# Side-chain replacements in an antibody against a DUF4258 protein

The target, a DUF4258 domain-containing protein: MGEYLAPHAKEFLFSKHYQEDKDIDTELTINCIYTGKRMLDEEPNKFKSRKKYRCGELIVVYREYGDYYFVITAFWNIRGDKR

The starting antibody Fv: VH: QVQLVQSGAEVKKPGSSVKVSCKASGYTFTDDYINWVRQAPGQGLEYLGIIAIPEDFTNYNEKFKGRVTITADKSTSTAYMELSSLRSEDTAVYYCARRDVWLTGGGLAPDVWGQGTMVTVSS VL: DVVMTQSPLSLPVTLGQPASISCRSSQSFLNSYMKNNLYWFQQRPGQSPRRLIYQISNRDSGVPDRFSGSGSGTDFTLKISRVEAEDVGVYYCMQFVNNTGTFGQGTKLEIK

Co-folded model of the target and the binder:
Amino acid sequence: MGEYLAPHAKEFLFSKHYQEDKDIDTELTINCIYTGKRMLDEEPNKFKSRKKYRCGELIVVYREYGDYYFVITAFWNIRGDKR
Amino acid sequence: QVQLVQSGAEVKKPGSSVKVSCKASGYTFTDDYINWVRQAPGQGLEYLGIIAIPEDFTNYNEKFKGRVTITADKSTSTAYMELSSLRSEDTAVYYCARRDVWLTGGGLAPDVWGQGTMVTVSS
Amino acid sequence: DVVMTQSPLSLPVTLGQPASISCRSSQSFLNSYMKNNLYWFQQRPGQSPRRLIYQISNRDSGVPDRFSGSGSGTDFTLKISRVEAEDVGVYYCMQFVNNTGTFGQGTKLEIK
């Protein structure tokens, strides 16, 4: 069926860095946080989530607080063009 | 007890700036996000912006970008809102309001409000 | 930009009767996961605002159960099942979107 909506879904704040990246659809970012594969980062409230979409694999780096996420960055895992 | 105490009323001339302080006590200031909201006489509430202290993150209502600056001093547990290039329509009561970032059951909405600071802009 | 529209703006009510306040958002379709970002505040005469309802329908601590919130999409409602004298004041909806909050115009509740 479709996505399950949690009854206590959290709010979102988006870093300035995230907001400057025009290649990222915020609906995909949020979907990735809720339905992607969550991985721990070095800090206890910091996570990465990843999910495959038609455009590639989206990776989202964020912090989790009581009632909100703070989105630090999101980027596509794109092969071929490395810097 | 959790408390926000704001600085006193101010009378300002058009074109000047005002800086309102908001001193926190009774809790851990560094775990806060602090909202600034104003209310012109007889009018509704108007959102100015936020500071999320753990992230050192600010965001402003687009109406006020370029004129509003929100800061915090962790050593004194005090947040500040500065509004520049004042106009008569900036006459309002200015509120600070906070929410602990770790609490659940409230979303992002503030749960503790300061008493308000009246700013009057007149020539 | 998000616009929150409240109706009515003035609400005279007989003591003990129900009251209903509507709030409509110009924009709620950002994401199905963000549609629970609607709040209600009460401001009694001469006081700072007070949080009543968070995330559409959850009563804040100490808020009487005669207050209830509901809604989805762009349409939200605050209901008071039996108005009491202490309920006089102005009620605001607010939505937090794009790192900022937006209030409705307010609804002034009075006892007639």

The site spans two strand segments of the target, Glu11 to Phe14 and Arg63 to Phe70, the second turning through a loop at Tyr65, Gly66 and Asp67. A helix bearing Glu27, Ile30, Asn31 and Tyr34 also contributes.

Antibody residues carry H: or L: for the heavy or light chain, target residues have no prefix, and numbering is sequential along each chain. All structures and binding effects here are computed from modelled interfaces, not measured.

## Step 1: H:Asp100 to Asn

H:Asp100, in CDR-H3, has no lasting contact with the target. Would Asn here change the predicted binding?

Yes, it strengthens it, and this variant becomes the working design. Asn makes no lasting contact either, so contacts do not explain the gain. Removing a negative charge from a loop that faces Asp67 may help.

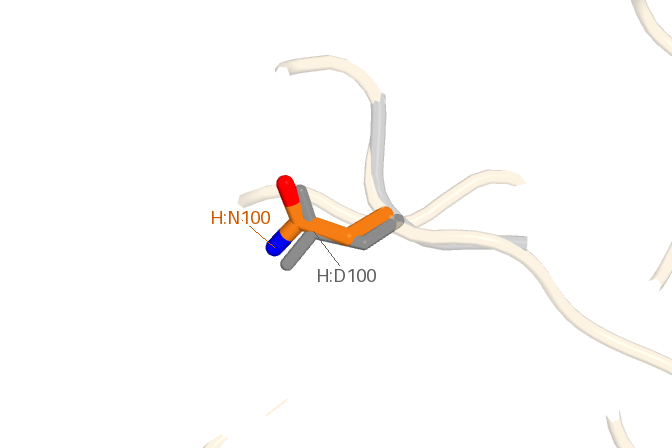
H:Asp100 to Asn, with the old side chain gray and the new one orange; target residues, blue in close-ups, are too distant to appear. Dashes in these pictures mark polar contacts in a single prediction; the description keeps to bonds found in a majority of the models.

## Step 2: L:Asn99 to Leu

L:Asn99, in CDR-L3, rests against Leu13 and Phe14 and hydrogen-bonds to the Phe14 backbone. Does Leu tighten or loosen the modelled complex?

It loosens it greatly, so Asn stays. The variant cannot be placed reliably on the target, leaving its contacts unknown. A Leu side chain cannot hydrogen-bond to the backbone, which is a plausible cause.

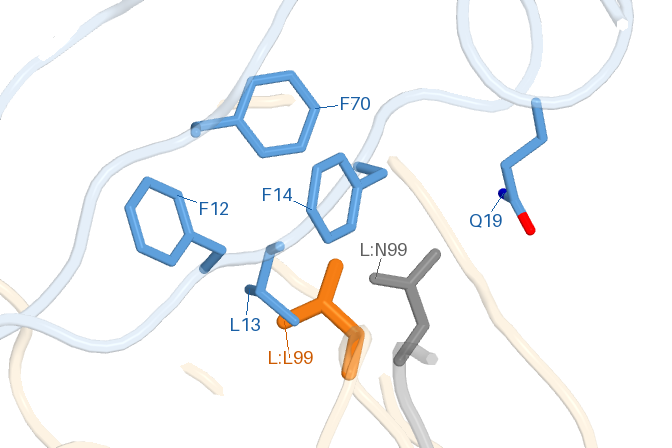
L:Asn99 to Leu, overlaid on the earlier pose near Leu13, Phe14 and Phe70.

## Step 3: H:Phe57 to Gly

H:Phe57, in CDR-H2, lies against Phe14, Ser15 and Phe70. Does the Gly variant retain less predicted affinity than the working design?

Yes, far less, and it is dropped. Gly has no steady hold on the target, and L:Met34 also loses Ile30. The ring probably supplies important packing against the two target phenylalanines.

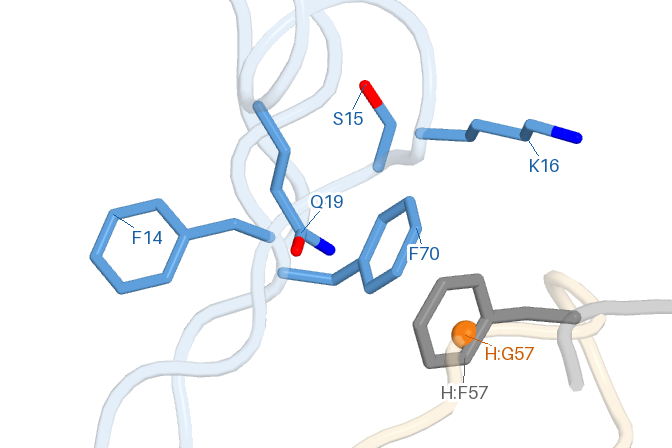
H:Phe57 to Gly beside Phe14, Ser15 and Phe70.

## Step 4: H:Tyr33 to Ile

H:Tyr33, in CDR-H1, leans on Tyr68. Would Ile be expected to bind any differently?

Yes, more strongly, and the replacement is kept. Ile still meets Tyr68, while L:Gln55 gains a hydrogen bond to Glu11. The smaller hydrophobic side chain may let the antibody settle more favorably across the site.

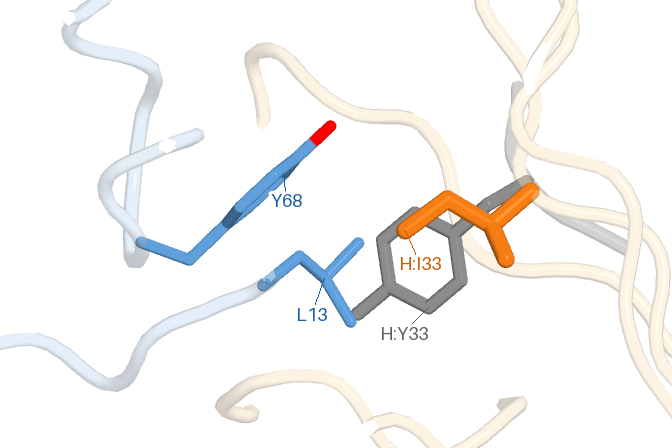
H:Tyr33 to Ile beside Leu13 and Tyr68.

## Step 5: H:Leu108 to Phe

H:Leu108, in CDR-H3, sits among Glu11, Leu13 and Tyr68. In the model, does Phe tighten or loosen the complex?

It loosens it, and Leu remains. Phe touches the same residues, but L:Asn37 loses Glu11, and L:Gln55 trades its Glu11 hydrogen bond for one to the Ala9 backbone. The bulkier ring seems to disturb the light chain's hold on Glu11.

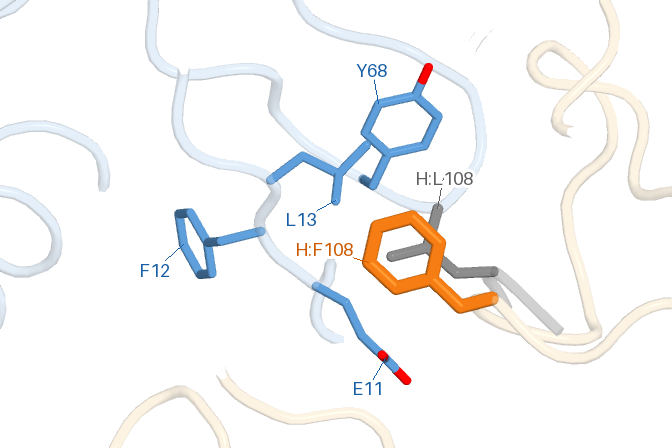
H:Leu108 to Phe among Glu11, Leu13 and Tyr68.

## Step 6: H:Trp102 to Tyr, H:Gly105 to Ser, L:Asn36 to Leu

In CDR-H3, H:Trp102 covers Asn45 and Tyr65, and the H:Gly105 backbone hydrogen-bonds to Asp67. L:Asn36, in CDR-L1, grazes Ala9 and Glu11. With Tyr, Ser and Leu in their respective places, is predicted affinity lower?

Yes, and none is kept. All three new residues lack steady contacts, and H:Val101 loses Tyr65, Gly66 and Tyr68, although some packing appears elsewhere. The CDR-H3 grip seems to slip, but no single replacement can be blamed.

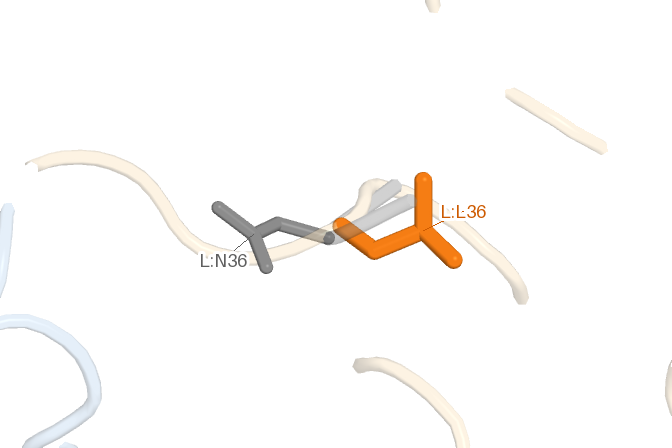
L:Asn36 to Leu, with the old binder overlaid on the new pose and no target residue close enough to draw.

## Step 7: H:Leu103 to Gly

H:Leu103, in CDR-H3, only brushes Gly66 and Asp67. Would Gly alter the predicted binding?

No, it is essentially the same, and the working design keeps Leu. Gly forms a backbone-to-backbone hydrogen bond with Asp67, but added flexibility may offset that benefit.

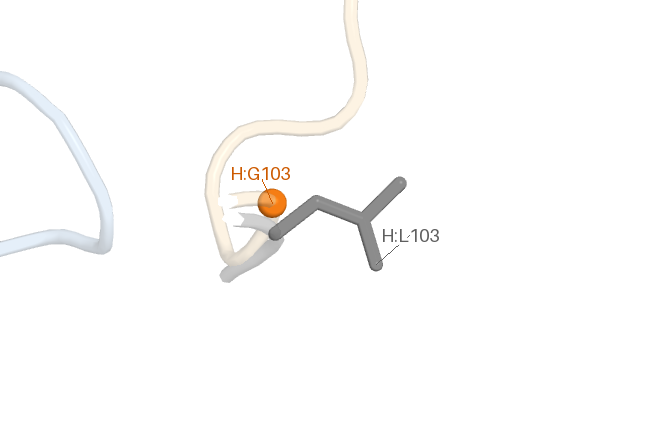
H:Leu103 to Gly, with no target residue close enough to draw.

## Step 8: H:Ala52 to Asp, H:Leu103 to Gly, L:Asn31 to Gly

Each old residue makes only glancing contact: H:Ala52 in CDR-H2 with Leu13, H:Leu103 with Gly66 and Asp67, and L:Asn31 in CDR-L1 with Glu27. Do Asp at the first and Gly at the others tighten or loosen the modelled complex?

They tighten it, and all three enter the working design. H:Asp52 hydrogen-bonds to Tyr68, H:Gly103 bonds to the Asp67 backbone, and L:Gly31 still just reaches Glu27. A carboxylate suits a tyrosine hydroxyl, but this step does not isolate its contribution.

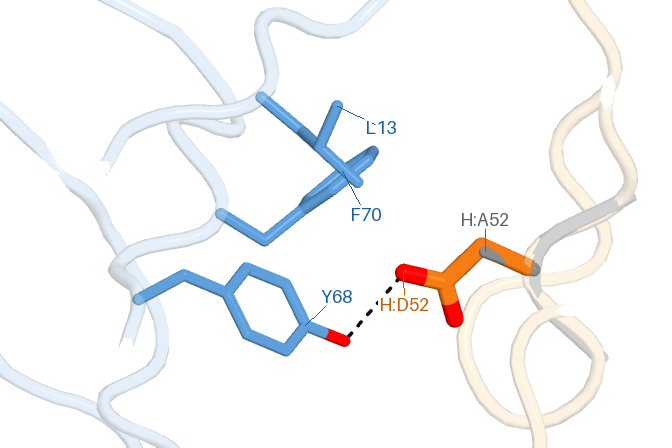
H:Ala52 to Asp beside Leu13, Tyr68 and Phe70.

## Step 9: H:Leu108 to Ser, L:Tyr33 to Ile, L:Gln55 to Met

H:Leu108 contacts Glu11, Leu13 and Tyr68. L:Tyr33, in CDR-L1, lies along Ile30, Asn31 and Tyr34 and hydrogen-bonds to Asn31, while L:Gln55, in CDR-L2, bonds to Glu11. Does the variant with Ser, Ile and Met retain less computed affinity?

Yes, much less, and it is set aside. Ser hydrogen-bonds to Glu11 but gives up Leu13 and Tyr68. Ile keeps only Ile30, and Met touches Glu11 without a hydrogen bond. Lost packing and lost polar contacts may both contribute.

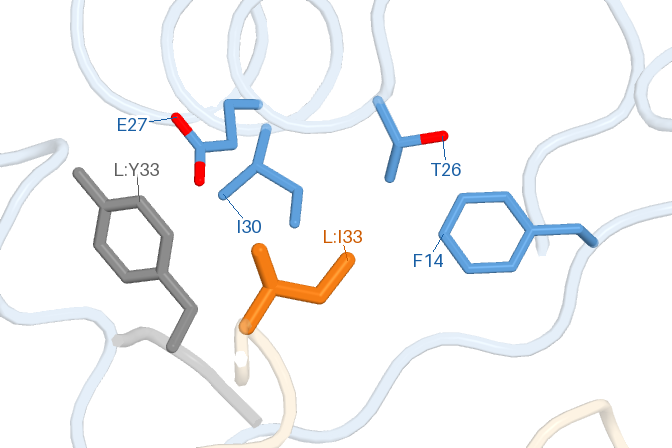
L:Tyr33 to Ile near Phe14, Glu27 and Ile30, with the old binder overlaid on the new pose.

## Step 10: H:Asp52 to Phe

H:Asp52 hydrogen-bonds to Tyr68. Is the modelled complex tighter or looser with Phe?

It is far looser, so Asp stays. Phe loses the bond and presses on Leu13, which H:Ile50 no longer touches, while H:Phe57 picks up Lys16. The ring probably crowds its neighbor as well as depriving Tyr68 of a polar partner.

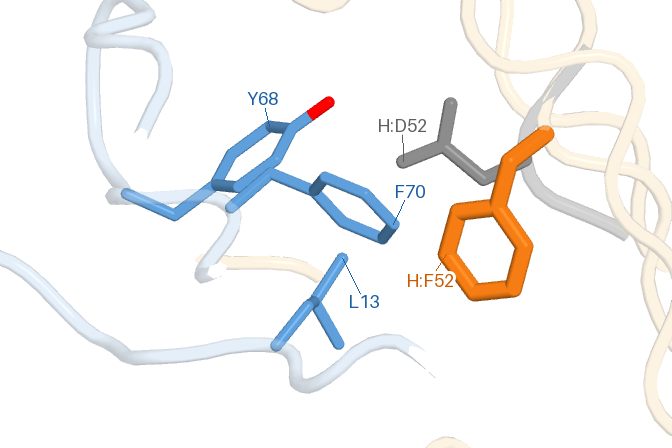
H:Asp52 to Phe beside Leu13, Tyr68 and Phe70.

## Step 11: H:Asn59 to Arg, H:Gly106 to Lys, L:Asn99 to Tyr

H:Asn59, in CDR-H2, skims Gln19, and the backbone of H:Gly106, in CDR-H3, bonds to Asp67. L:Asn99 holds Leu13 and Phe14. Do Arg, Lys and Tyr leave less predicted affinity?

Yes, and they are discarded. Arg and Lys preserve the old contacts, whereas Tyr lies on Leu13 and Phe70 without the Phe14 backbone bond. H:Ile50 and L:Phe96 lose Leu13, and L:Met34 loses Ile30. As in step 2, the missing bond may matter, though the three replacements cannot be separated.

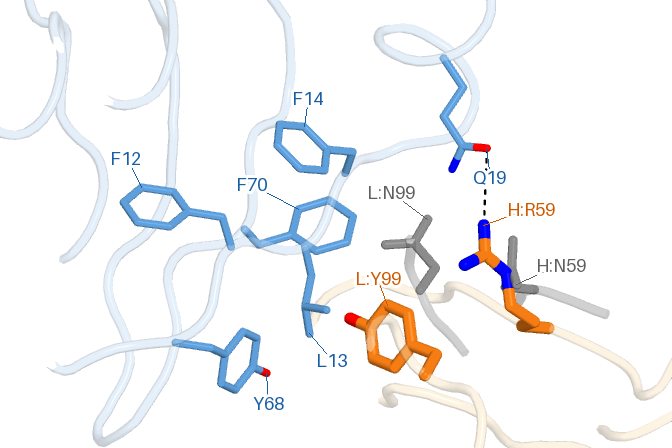
L:Asn99 to Tyr and H:Asn59 to Arg near Leu13, Phe14, Gln19 and Phe70.

## Step 12: L:Gly31 to Arg

L:Gly31 scarcely reaches Glu27. Would Arg make a difference to the computed binding?

No, essentially none, and Gly stays. Arg rests against Glu27, but no salt bridge appears. L:Tyr33 exchanges Tyr34 for Phe12 and Thr26, and L:Met34 loses Ile30, so gains and losses may cancel.

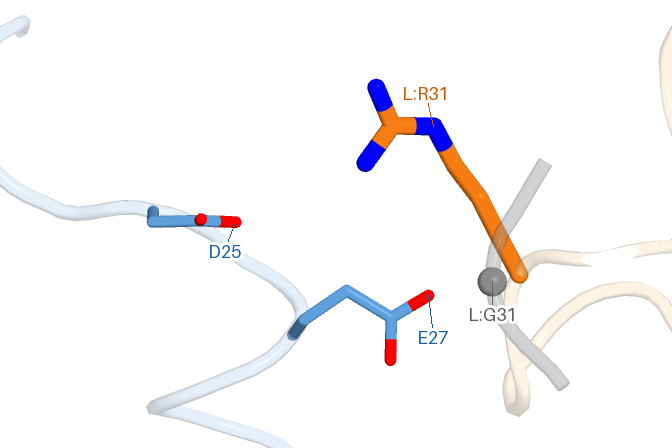
L:Gly31 to Arg near Asp25 and Glu27.

## Step 13: L:Gly31 to Asn

L:Gly31 lies at the fringe of Glu27. Does restoring the original Asn tighten or loosen the modelled complex?

Neither, and Gly is retained. Asn makes the same faint contact. Since H:Leu103 to Gly was also neutral alone, H:Asp52 is the likeliest source of the gain in step 8.

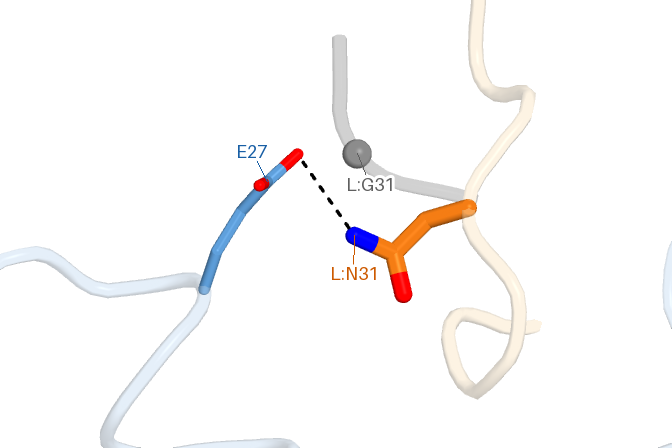
L:Gly31 to Asn near Glu27, with the old binder overlaid on the new pose.

## Step 14: H:Trp102 to Leu, H:Leu108 to His, L:Asn36 to Thr

H:Trp102 rests on Asn45 and Tyr65, and H:Leu108 on Glu11, Leu13 and Tyr68, while L:Asn36 now has no stable contact. Does the variant with Leu, His and Thr retain less predicted affinity?

Yes, far less, and the working design stands. H:Leu102 merely grazes Gly66, and L:Thr36 brushes Ala9 and Glu11. H:His108 keeps its neighbors and adds a backbone hydrogen bond to Glu11. Losing the broad Trp ring or putting polar His beside Leu13 could each be costly, but neither is isolated.

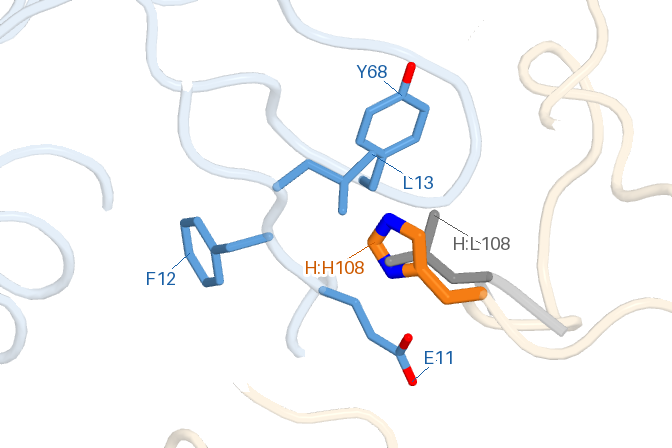
H:Leu108 to His among Glu11, Leu13 and Tyr68.

## Step 15: H:Thr104 to Gln

H:Thr104, in CDR-H3, touches Gly66. Is the antibody expected to bind differently with Gln?

No, about the same, so Thr remains. Gln also touches Gly66, and the H:Leu108 backbone gains a hydrogen bond to Glu11. Gly66 probably offers a longer side chain little more to grip.

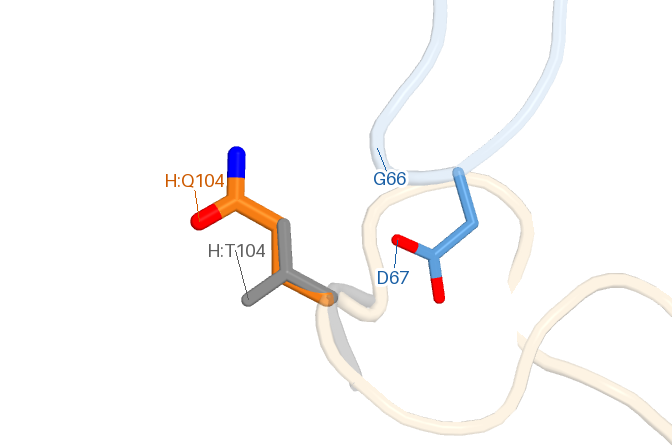
H:Thr104 to Gln beside Gly66 and Asp67.

## Step 16: H:Gly103 to Ala

H:Gly103 shares a backbone hydrogen bond with Asp67. Does Ala tighten or loosen the computed complex?

Neither, and Gly stays. Ala loses the bond and only skims Gly66 and Asp67. With Leu, Gly and Ala faring alike, this bond appears to bring little net benefit.

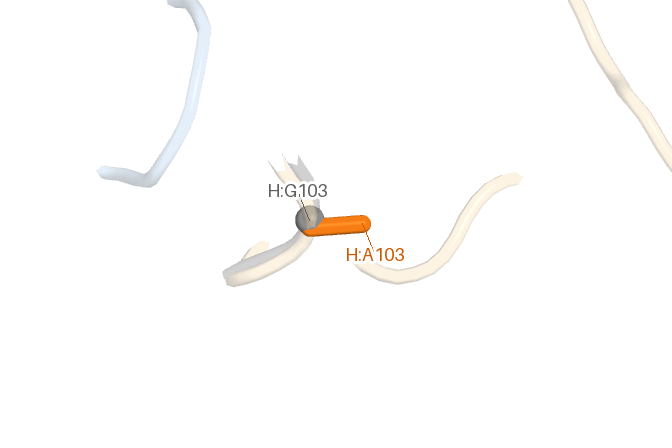
H:Gly103 to Ala, with no target residue close enough to draw.

## Which design comes out best?

The design from step 8 does, with much stronger predicted binding than the start and a confidently modelled interface. It carries H:Tyr33 to Ile, H:Ala52 to Asp, H:Asp100 to Asn, H:Leu103 to Gly and L:Asn31 to Gly.

Its sequence: VH: QVQLVQSGAEVKKPGSSVKVSCKASGYTFTDDIINWVRQAPGQGLEYLGIIDIPEDFTNYNEKFKGRVTITADKSTSTAYMELSSLRSEDTAVYYCARRNVWGTGGGLAPDVWGQGTMVTVSS VL: DVVMTQSPLSLPVTLGQPASISCRSSQSFLGSYMKNNLYWFQQRPGQSPRRLIYQISNRDSGVPDRFSGSGSGTDFTLKISRVEAEDVGVYYCMQFVNNTGTFGQGTKLEIK

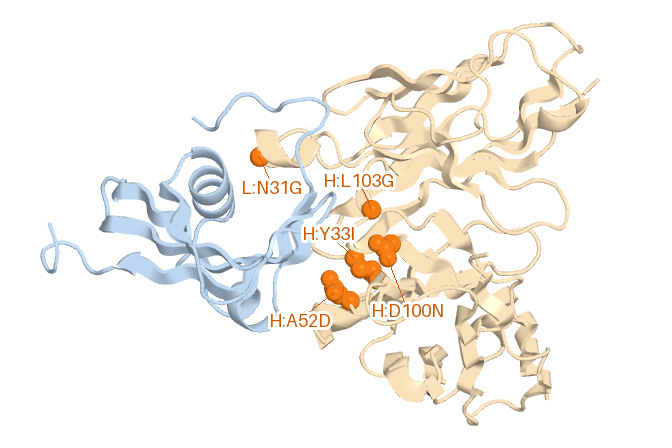
The whole final complex, with the target pale blue, the antibody pale orange and the changed side chains as orange spheres.

## What does this target want from a binder?

Around Leu13 and Tyr68, the predictions favor medium-sized aliphatic side chains, H:Ile33 and H:Leu108, with H:Asp52 as a small hydrogen-bond partner for Tyr68. Near Phe14 they favor the ring of H:Phe57 and the amide of L:Asn99.

In the model, CDR-H3 holds the Tyr65 to Asp67 loop through the H:Arg99 salt bridge and backbone bonds from H:Val101 and H:Gly105 to H:Gly107, with neutral H:Asn100 preferred to Asp. L:Tyr39 and L:Gln55 give Glu11 polar partners. The aromatics H:Trp102 and L:Tyr33 look worth keeping, though they were replaced only alongside other residues.

Positions H:103, H:104 and L:31 tolerate the alternatives tried. The predictions argue against Phe at H:52 or H:108, stripping the ring from H:57, and giving up the bond between L:Asn99 and the Phe14 backbone.